Side-chain changes in a nanobody against a Sphingomonadales host cell attachment protein

The target was a host cell attachment protein from Sphingomonadales, or possibly one domain of it. The site lay mainly along a helix carrying both polar and hydrophobic side chains, with a strand and loops nearby. The binder was a nanobody, numbered here sequentially along its chain rather than by an antibody scheme.

Target sequence: MIIKSGALILVADGRKLMLLRNVGGATAPALAMLVEQEADNPRTHEQGSDRPGRTQSRFGERRSSYSDTDWQEQGEELFAHHAANVLENAAIDEPGSEIIVIADPRTLGELRNLYGKETTPRLKGEIAKDLTGYTSVALASAAIIEAVEAYEPA

Starting nanobody: QVQLAETGGGLVQPGGARTLSCAASESIDSIKLIGWYRQAPGKPRELVAEISPDGLTLYGDSLKGRFTISRDNAANTVNLQMNNLAPEDTALYYCNALGKEGKGGAAYWGQGTQVTVSS

The two are predicted to dock like this:
Amino acid sequence: MIIKSGALILVADGRKLMLLRNVGGATAPALAMLVEQEADNPRTHEQGSDRPGRTQSRFGERRSSYSDTDWQEQGEELFAHHAANVLENAAIDEPGSEIIVIADPRTLGELRNLYGKETTPRLKGEIAKDLTGYTSVALASAAIIEAVEAYEPA
Amino acid sequence: QVQLAETGGGLVQPGGARTLSCAASESIDSIKLIGWYRQAPGKPRELVAEISPDGLTLYGDSLKGRFTISRDNAANTVNLQMNNLAPEDTALYYCNALGKEGKGGAAYWGQGTQVTVSS
């Protein structure tokens, strides 16, 4: 499919997201990073500061009673809610932009129940790929552009 | 429609502490995700902290463990405890919520509360 100028692209998995915009043209896309976030909190989630209902771990105050696997699964569900919120806020800020979502199958399945009212009518493609693993914007952009241009909407 | 009202902003000295409170017009148990963002002059808006109805939390990378988000179901508020404040924490702090309304959720913002850390 074509990446129109100004299109918003969310790339996510259970722990990392990137939000990009095509600042180029449709025939020569150029992706600018708007948001890059990862579920990583070695200092920002210090559990020594207590309140009723306060955080007890990396992802929540109630994580201390769960196994490491349960921790990851619940954290990934929260991160999908966060990714949908990031996208909805971007959609509010950039009215009329087309939206493309690229995520691993599990995250994509969760996102489908979470898209906001500004996102839903502008969603033009959902691509079941995990493209969050790139270390540079240039490599990520090339992979994202290739995946979107090869995508055939149903 | 979810309405959000922030309180607790103001002037604070470096190293000080402050608690922000976000009151919601709906039960915070019905809101999928509620939390805090901040925006300093000339900078993009950034995540501070978010909390789900189950008490799962997510923190922004730049906070270095100084901030704690919590729910107060009796008061129907989401609170942000900020410790060891520095001039870099000077910003307009916004409450944000992703609601459970109908055909997908909607994002709602408060008007913001200013926190100013004197140099």

Structures and outcomes alike were computed, not measured, with each change judged from the modelled interface. Every mutant was made from the current lead, the best design up to that point, and compared with it.

1. L98T, in CDR3, was predicted to impair binding. The leucine had only grazed target H81 and N85, and the mutant gave no reliable pose. Threonine is smaller, more polar and branched close to the backbone, and any of these traits may have mattered. The starting design remained the lead.

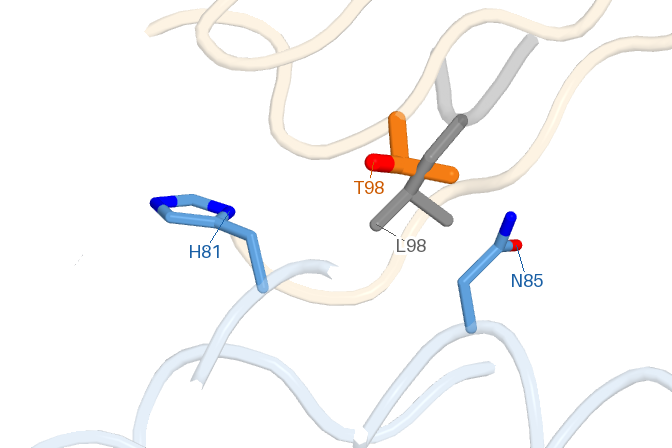
L98T beside target H81 and N85, with the old side chain in gray, the new one in orange and target residues in blue. These views use one predicted model apiece and draw its polar contacts as dashes; the description keeps to bonds found in a majority of the models.

2. For G105A, also in CDR3, the prediction was a large improvement in binding. Glycine had made a backbone-to-backbone hydrogen bond with target K117. Alanine kept it and added another with target Y115. Because the new contact used the main chain, the methyl group may have acted indirectly, steadying this version of the loop. The mutant became the current lead.

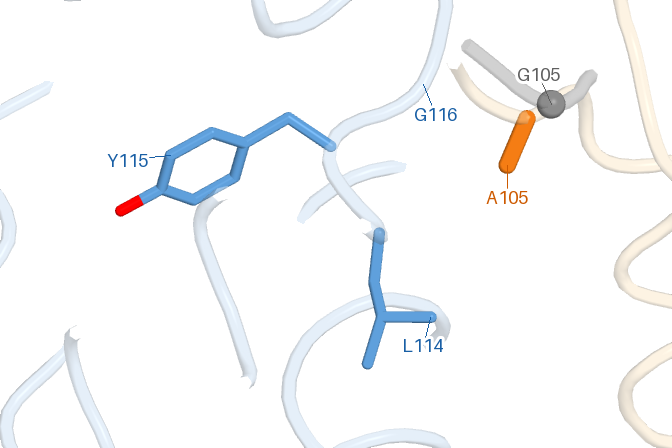
G105A with target L114, Y115 and G116.

3. S52P, in CDR2, was predicted to impair binding severely and was discarded. Serine had made only slight contact with target L78, yet no dependable pose emerged with proline. Proline restricts the backbone and lacks an amide hydrogen, so it may have distorted the loop.

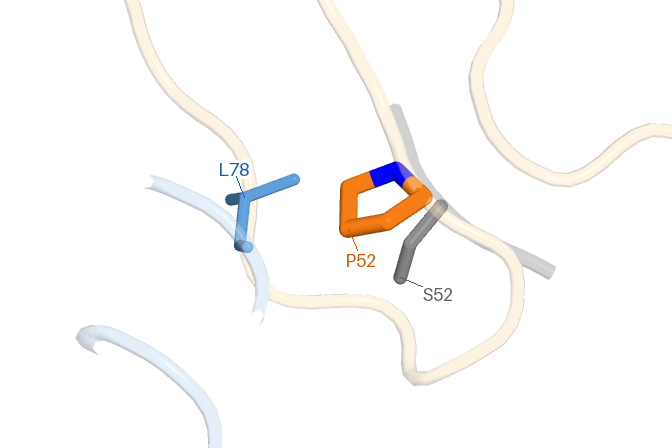
S52P near target L78, with the mutant laid onto the earlier design's pose.

4. A107N was also predicted to impair binding greatly. This CDR3 alanine had rested against target E88, and the mutant could not be placed with confidence. A larger, polar side chain perhaps did not fit so close to the helix. Alanine stayed.

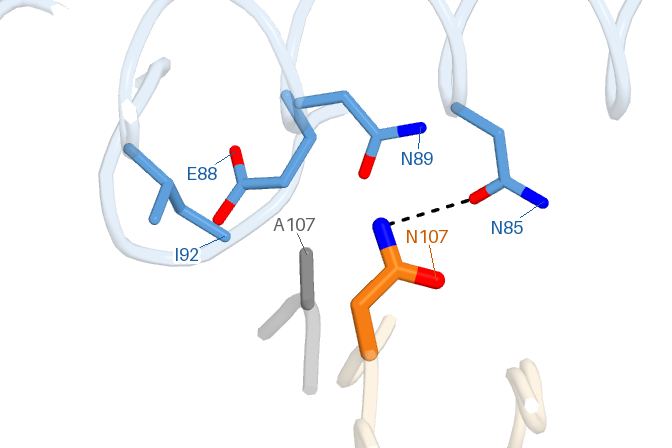
A107N among target N85, E88, N89 and I92.

5. With L56F in CDR2, predicted binding was impaired. Leucine had packed against target W71 and Q74, and phenylalanine touched both and reached target L78 as well. The contacts did not explain the loss, but they showed that touching more of the target need not help. Leucine was kept.

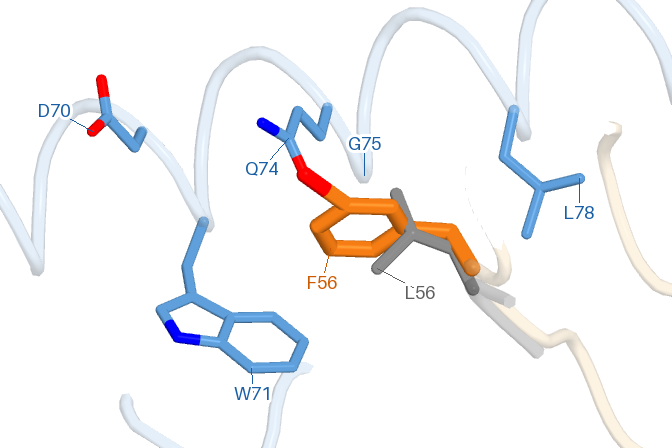
L56F with target W71, Q74 and L78.

6. S52D was predicted to impair binding, leaving the current lead unchanged. Aspartate packed against target L78, which serine had only brushed, and binder K32 gained contact with target L114. A carboxylate beside a leucine may have paid a price for shedding water without finding a polar partner.

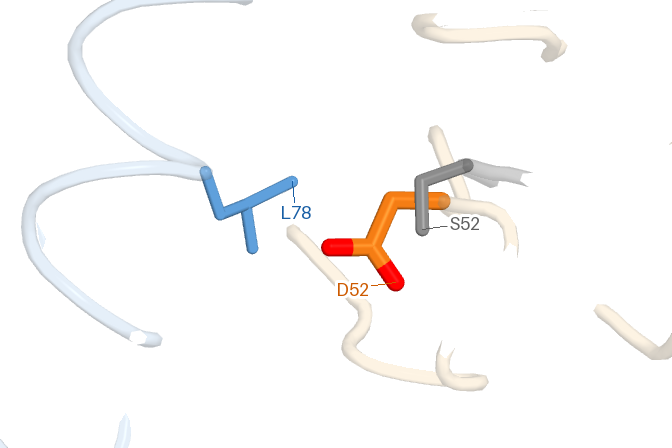
S52D beside target L78.

7. Binding was predicted to be strongly impaired by L98I, which was dropped. In the current lead the leucine packed against target N85, whereas the mutant had no trustworthy pose. Isoleucine matches leucine in size and is also hydrophobic, so shape was the likely problem. Like threonine, it branches at the first side-chain carbon.

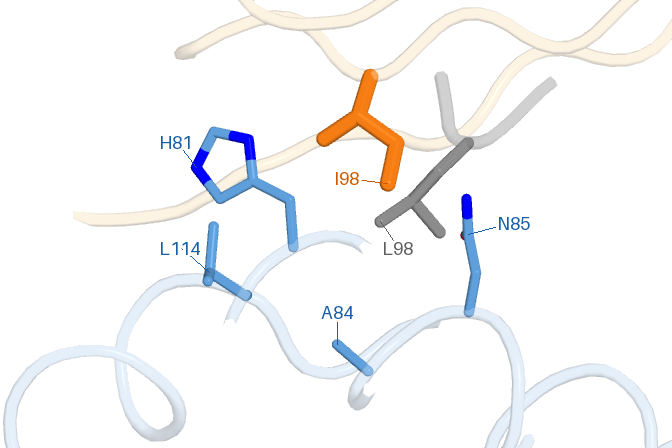
L98I among target H81, A84, N85 and L114.

8. E50R, in CDR2, was predicted to impair binding heavily. Glutamate had hydrogen-bonded to target H82 and N85 and packed against that histidine. Arginine yielded no convincing pose, plausibly because a longer, positive hydrogen-bond donor could not stand in for a carboxylate acceptor. Glutamate was retained.

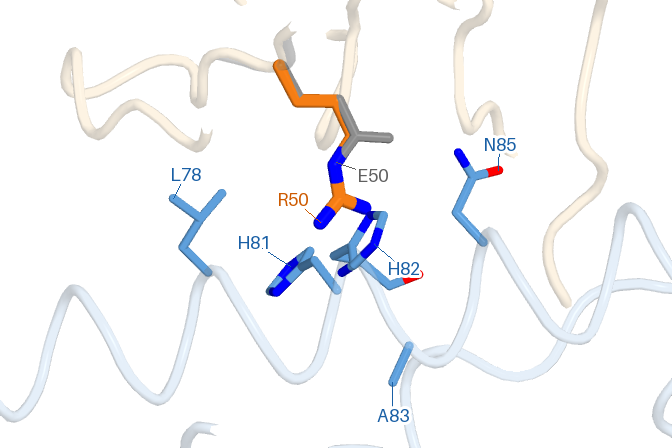
E50R near target H81, H82 and N85, with the mutant laid onto the earlier design's pose.

9. The combination S52Q/T57S/L98Y/A107V was predicted to impair binding severely and was set aside. Binder S52 and T57 had lightly touched target L78, while binder L98 and A107 had packed against target N85 and E88, respectively. No reliable pose remained. Crowding by valine would fit the result of mutant 4, but no single change could be blamed.

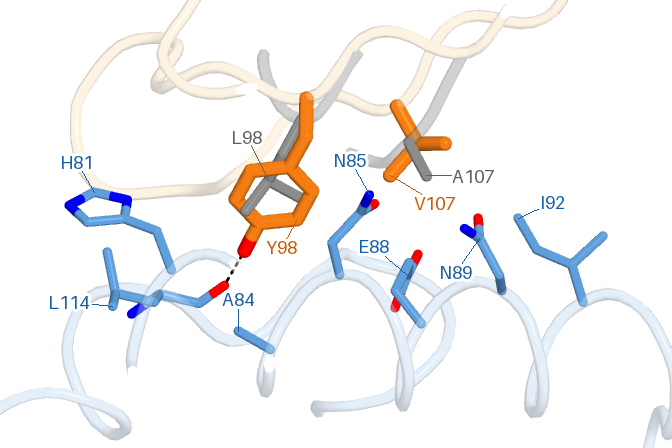
L98Y and A107V with target H81, N85, E88 and I92.

10. L98F/A105N was predicted to improve binding. Where leucine had packed only on target N85, phenylalanine spread over A84, N85 and E88, as a flat ring can on a helix face. Asparagine kept the backbone bond to target K117 and lost the one to Y115. It also hydrogen-bonded to the backbone of target N113 and L114 and packed against L114. Either change could have contributed, and both entered the current lead.

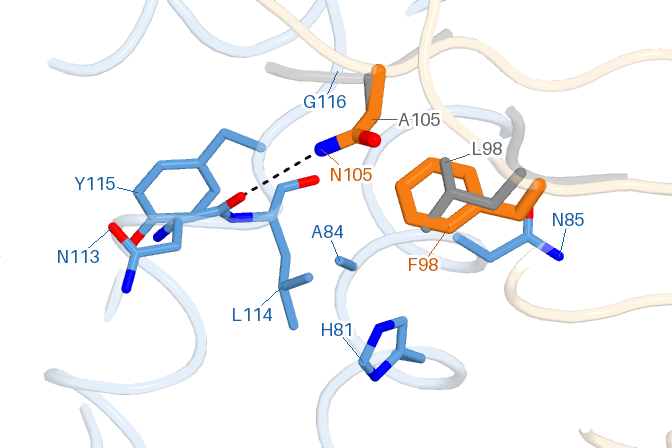
L98F and A105N with target A84, N85, N113 and L114.

11. Predicted binding improved with I31M/K32I/S52D/D54R. In CDR1, neither residue at position 31 made steady contact, and isoleucine took over lysine's packing against target H81. In CDR2, D52 again packed on target L78. Binder D54 had lacked a steady partner, but arginine formed a salt bridge with target E77, packed against Q74 and hydrogen-bonded to its backbone. Meanwhile binder N105 lost its bond to target N113 and its packing on L114. The arginine was a plausible source of the gain, especially as S52D alone had been unfavorable, but it was never isolated. All four changes were carried forward.

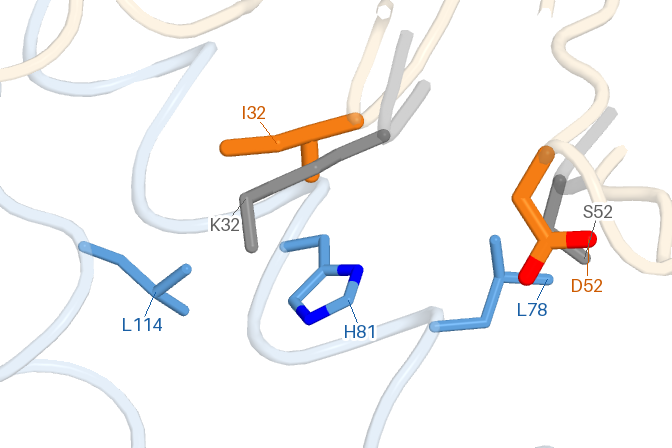
K32I and S52D with target L78, H81 and L114.

12. L33F/L58S was predicted to impair binding greatly, and both leucines stayed. In CDR1, phenylalanine preserved the packing on target H81 and H82 and added N85. In CDR2, L58 had nestled against target A39, F79 and H82, whereas serine merely grazed L78. Losing that hydrophobic packing was a likely cause, although the ring at 33 may also have fitted poorly.

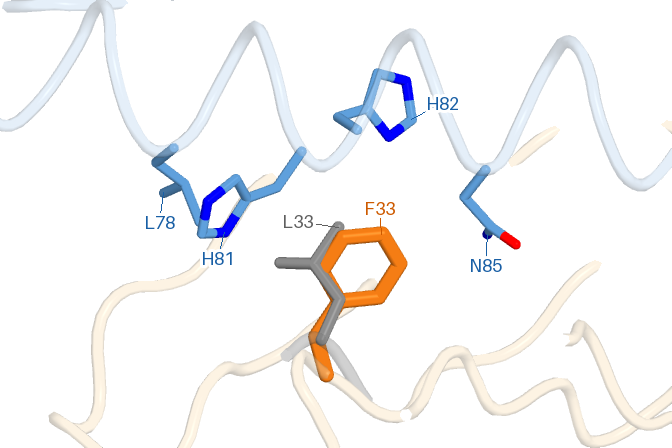
L33F with target L78, H81, H82 and N85.

13. For the CDR3 pair N96T/F98P, a large impairment of binding was predicted. Asparagine had hydrogen-bonded to target N85, and phenylalanine had covered A84, N85 and E88. Neither replacement held a steady contact, and the pose shifted. Binder L33 and L58 picked up target L78, and binder Y59 made a backbone bond with target D40. However, binder E50 stopped packing on target H82, and the salt bridges from binder R45 and E101 to target D93 and K117 broke. The original pair probably helped position the whole nanobody, and it was kept.

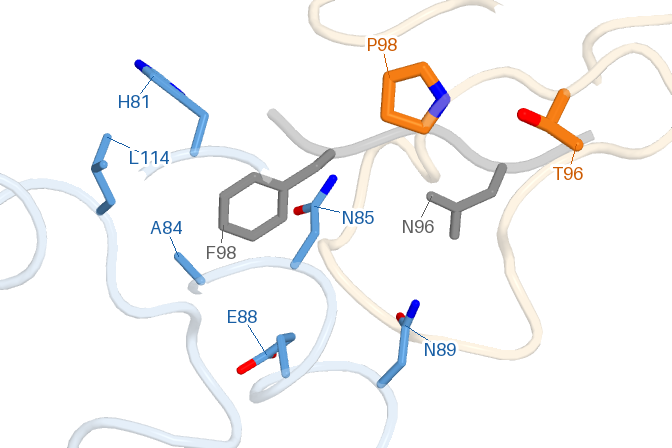
N96T and F98P with target A84, N85, E88 and N89.

14. N105G was predicted to leave binding essentially unchanged, so the current lead stood. Asparagine had bonded to the backbone of target L114 and K117, while glycine bonded only to L114, through its own main chain. Binder F98 traded target E88 for L114, and binder K100 bonded to the backbone of target N113. Binder E101 lost its salt bridge to target K117, and binder A106 its packing there. The loop apparently found an equivalent arrangement, so the benefit of a side chain at 105 seemed to depend on the surrounding sequence.

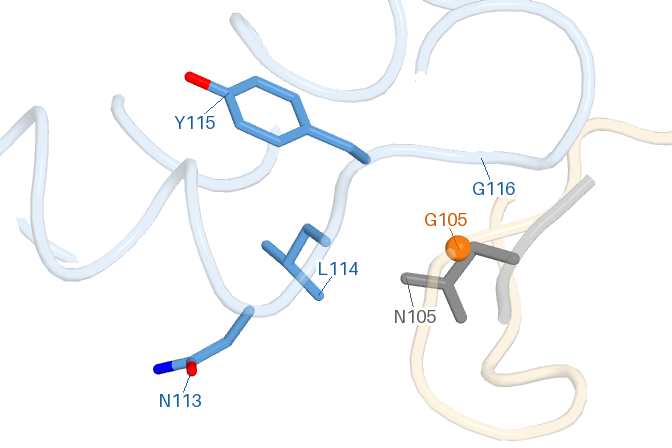
N105G beside target N113, L114, Y115 and G116.

15. I32T/F98H was predicted to impair binding sharply and was not adopted. Threonine kept the packing on target H81 and added a hydrogen bond to it. Histidine bonded to target N85 and N89 and still packed on N85 and E88, but lost A84. Binder N96 and W109 gave up their own bonds to target N85 and N89, and binder A106 left target K117. The histidine may simply have displaced existing bonds, while both changes reduced hydrophobic surface.

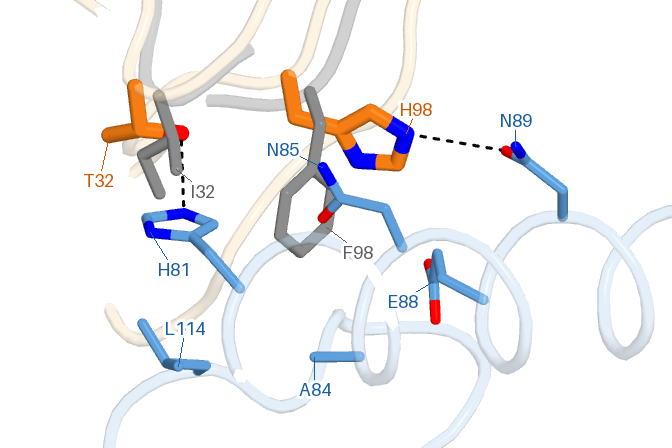
I32T and F98H with target H81, A84, N85 and N89.

16. Predicted binding was greatly impaired by L33S/R54N/L56N/E101W, which was rejected. Serine lost leucine's packing on target H81 and H82 and only skimmed N85. Binder N54 held none of arginine's contacts with target Q74 and E77, and binder N56 brushed Q74 and L78 where leucine had packed on Q74. In CDR3, tryptophan made no steady contact, giving up glutamate's packing and salt bridge with target K117. These simultaneous losses could not be weighed separately.

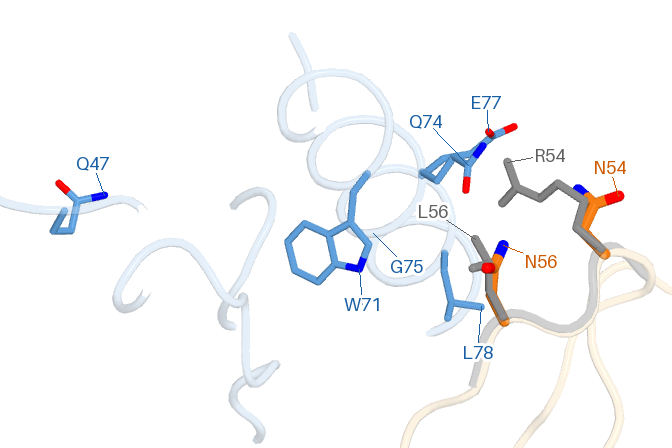
R54N and L56N with target Q74, E77 and L78.

The best design overall was mutant 11, which differed from the start by I31M/K32I/S52D/D54R/L98F/G105N. It had a confidently modelled interface and was predicted to bind far better than the starting nanobody.

Final nanobody: QVQLAETGGGLVQPGGARTLSCAASESIDSMILIGWYRQAPGKPRELVAEIDPRGLTLYGDSLKGRFTISRDNAANTVNLQMNNLAPEDTALYYCNAFGKEGKGNAAYWGQGTQVTVSS

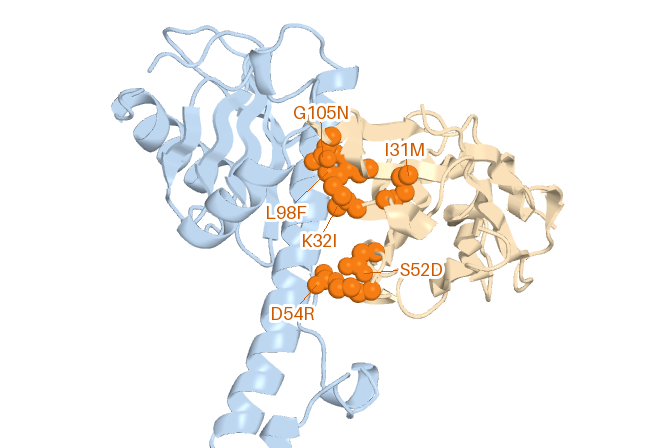
The whole final complex, with the target in pale blue, the binder in pale orange and the side chains that differ from the start as orange spheres.

The predictions favored a binder that covered the target helix with hydrophobic side chains and met its polar groups with suitable partners. At the center were binder E50, bonding to target H82 and N85, and binder N96, bonding to N85. Around them, binder I32 and L33 packed on target H81, L58 on target A39, F79 and H82, and F98 on target A84, N85 and E88. Leucine was preferred at binder position 56, beside target Q74, and a small alanine at 107, against target E88. Framework L47 and W109 contacted target H82 and N89, respectively, although neither was varied. At the edges, binder R45, R54 and E101 paired with the opposite charges of target D93, E77 and K117. Position 105 bonded to the target backbone and tolerated glycine in the final background.

The predictions disfavored arginine at binder position 50, proline at 52, phenylalanine at 56, asparagine at 107, and threonine or isoleucine at 98. Combinations that replaced the hydrophobic residues at 32, 33, 56, 58 or 98 with polar ones also fared badly, even when new hydrogen bonds appeared.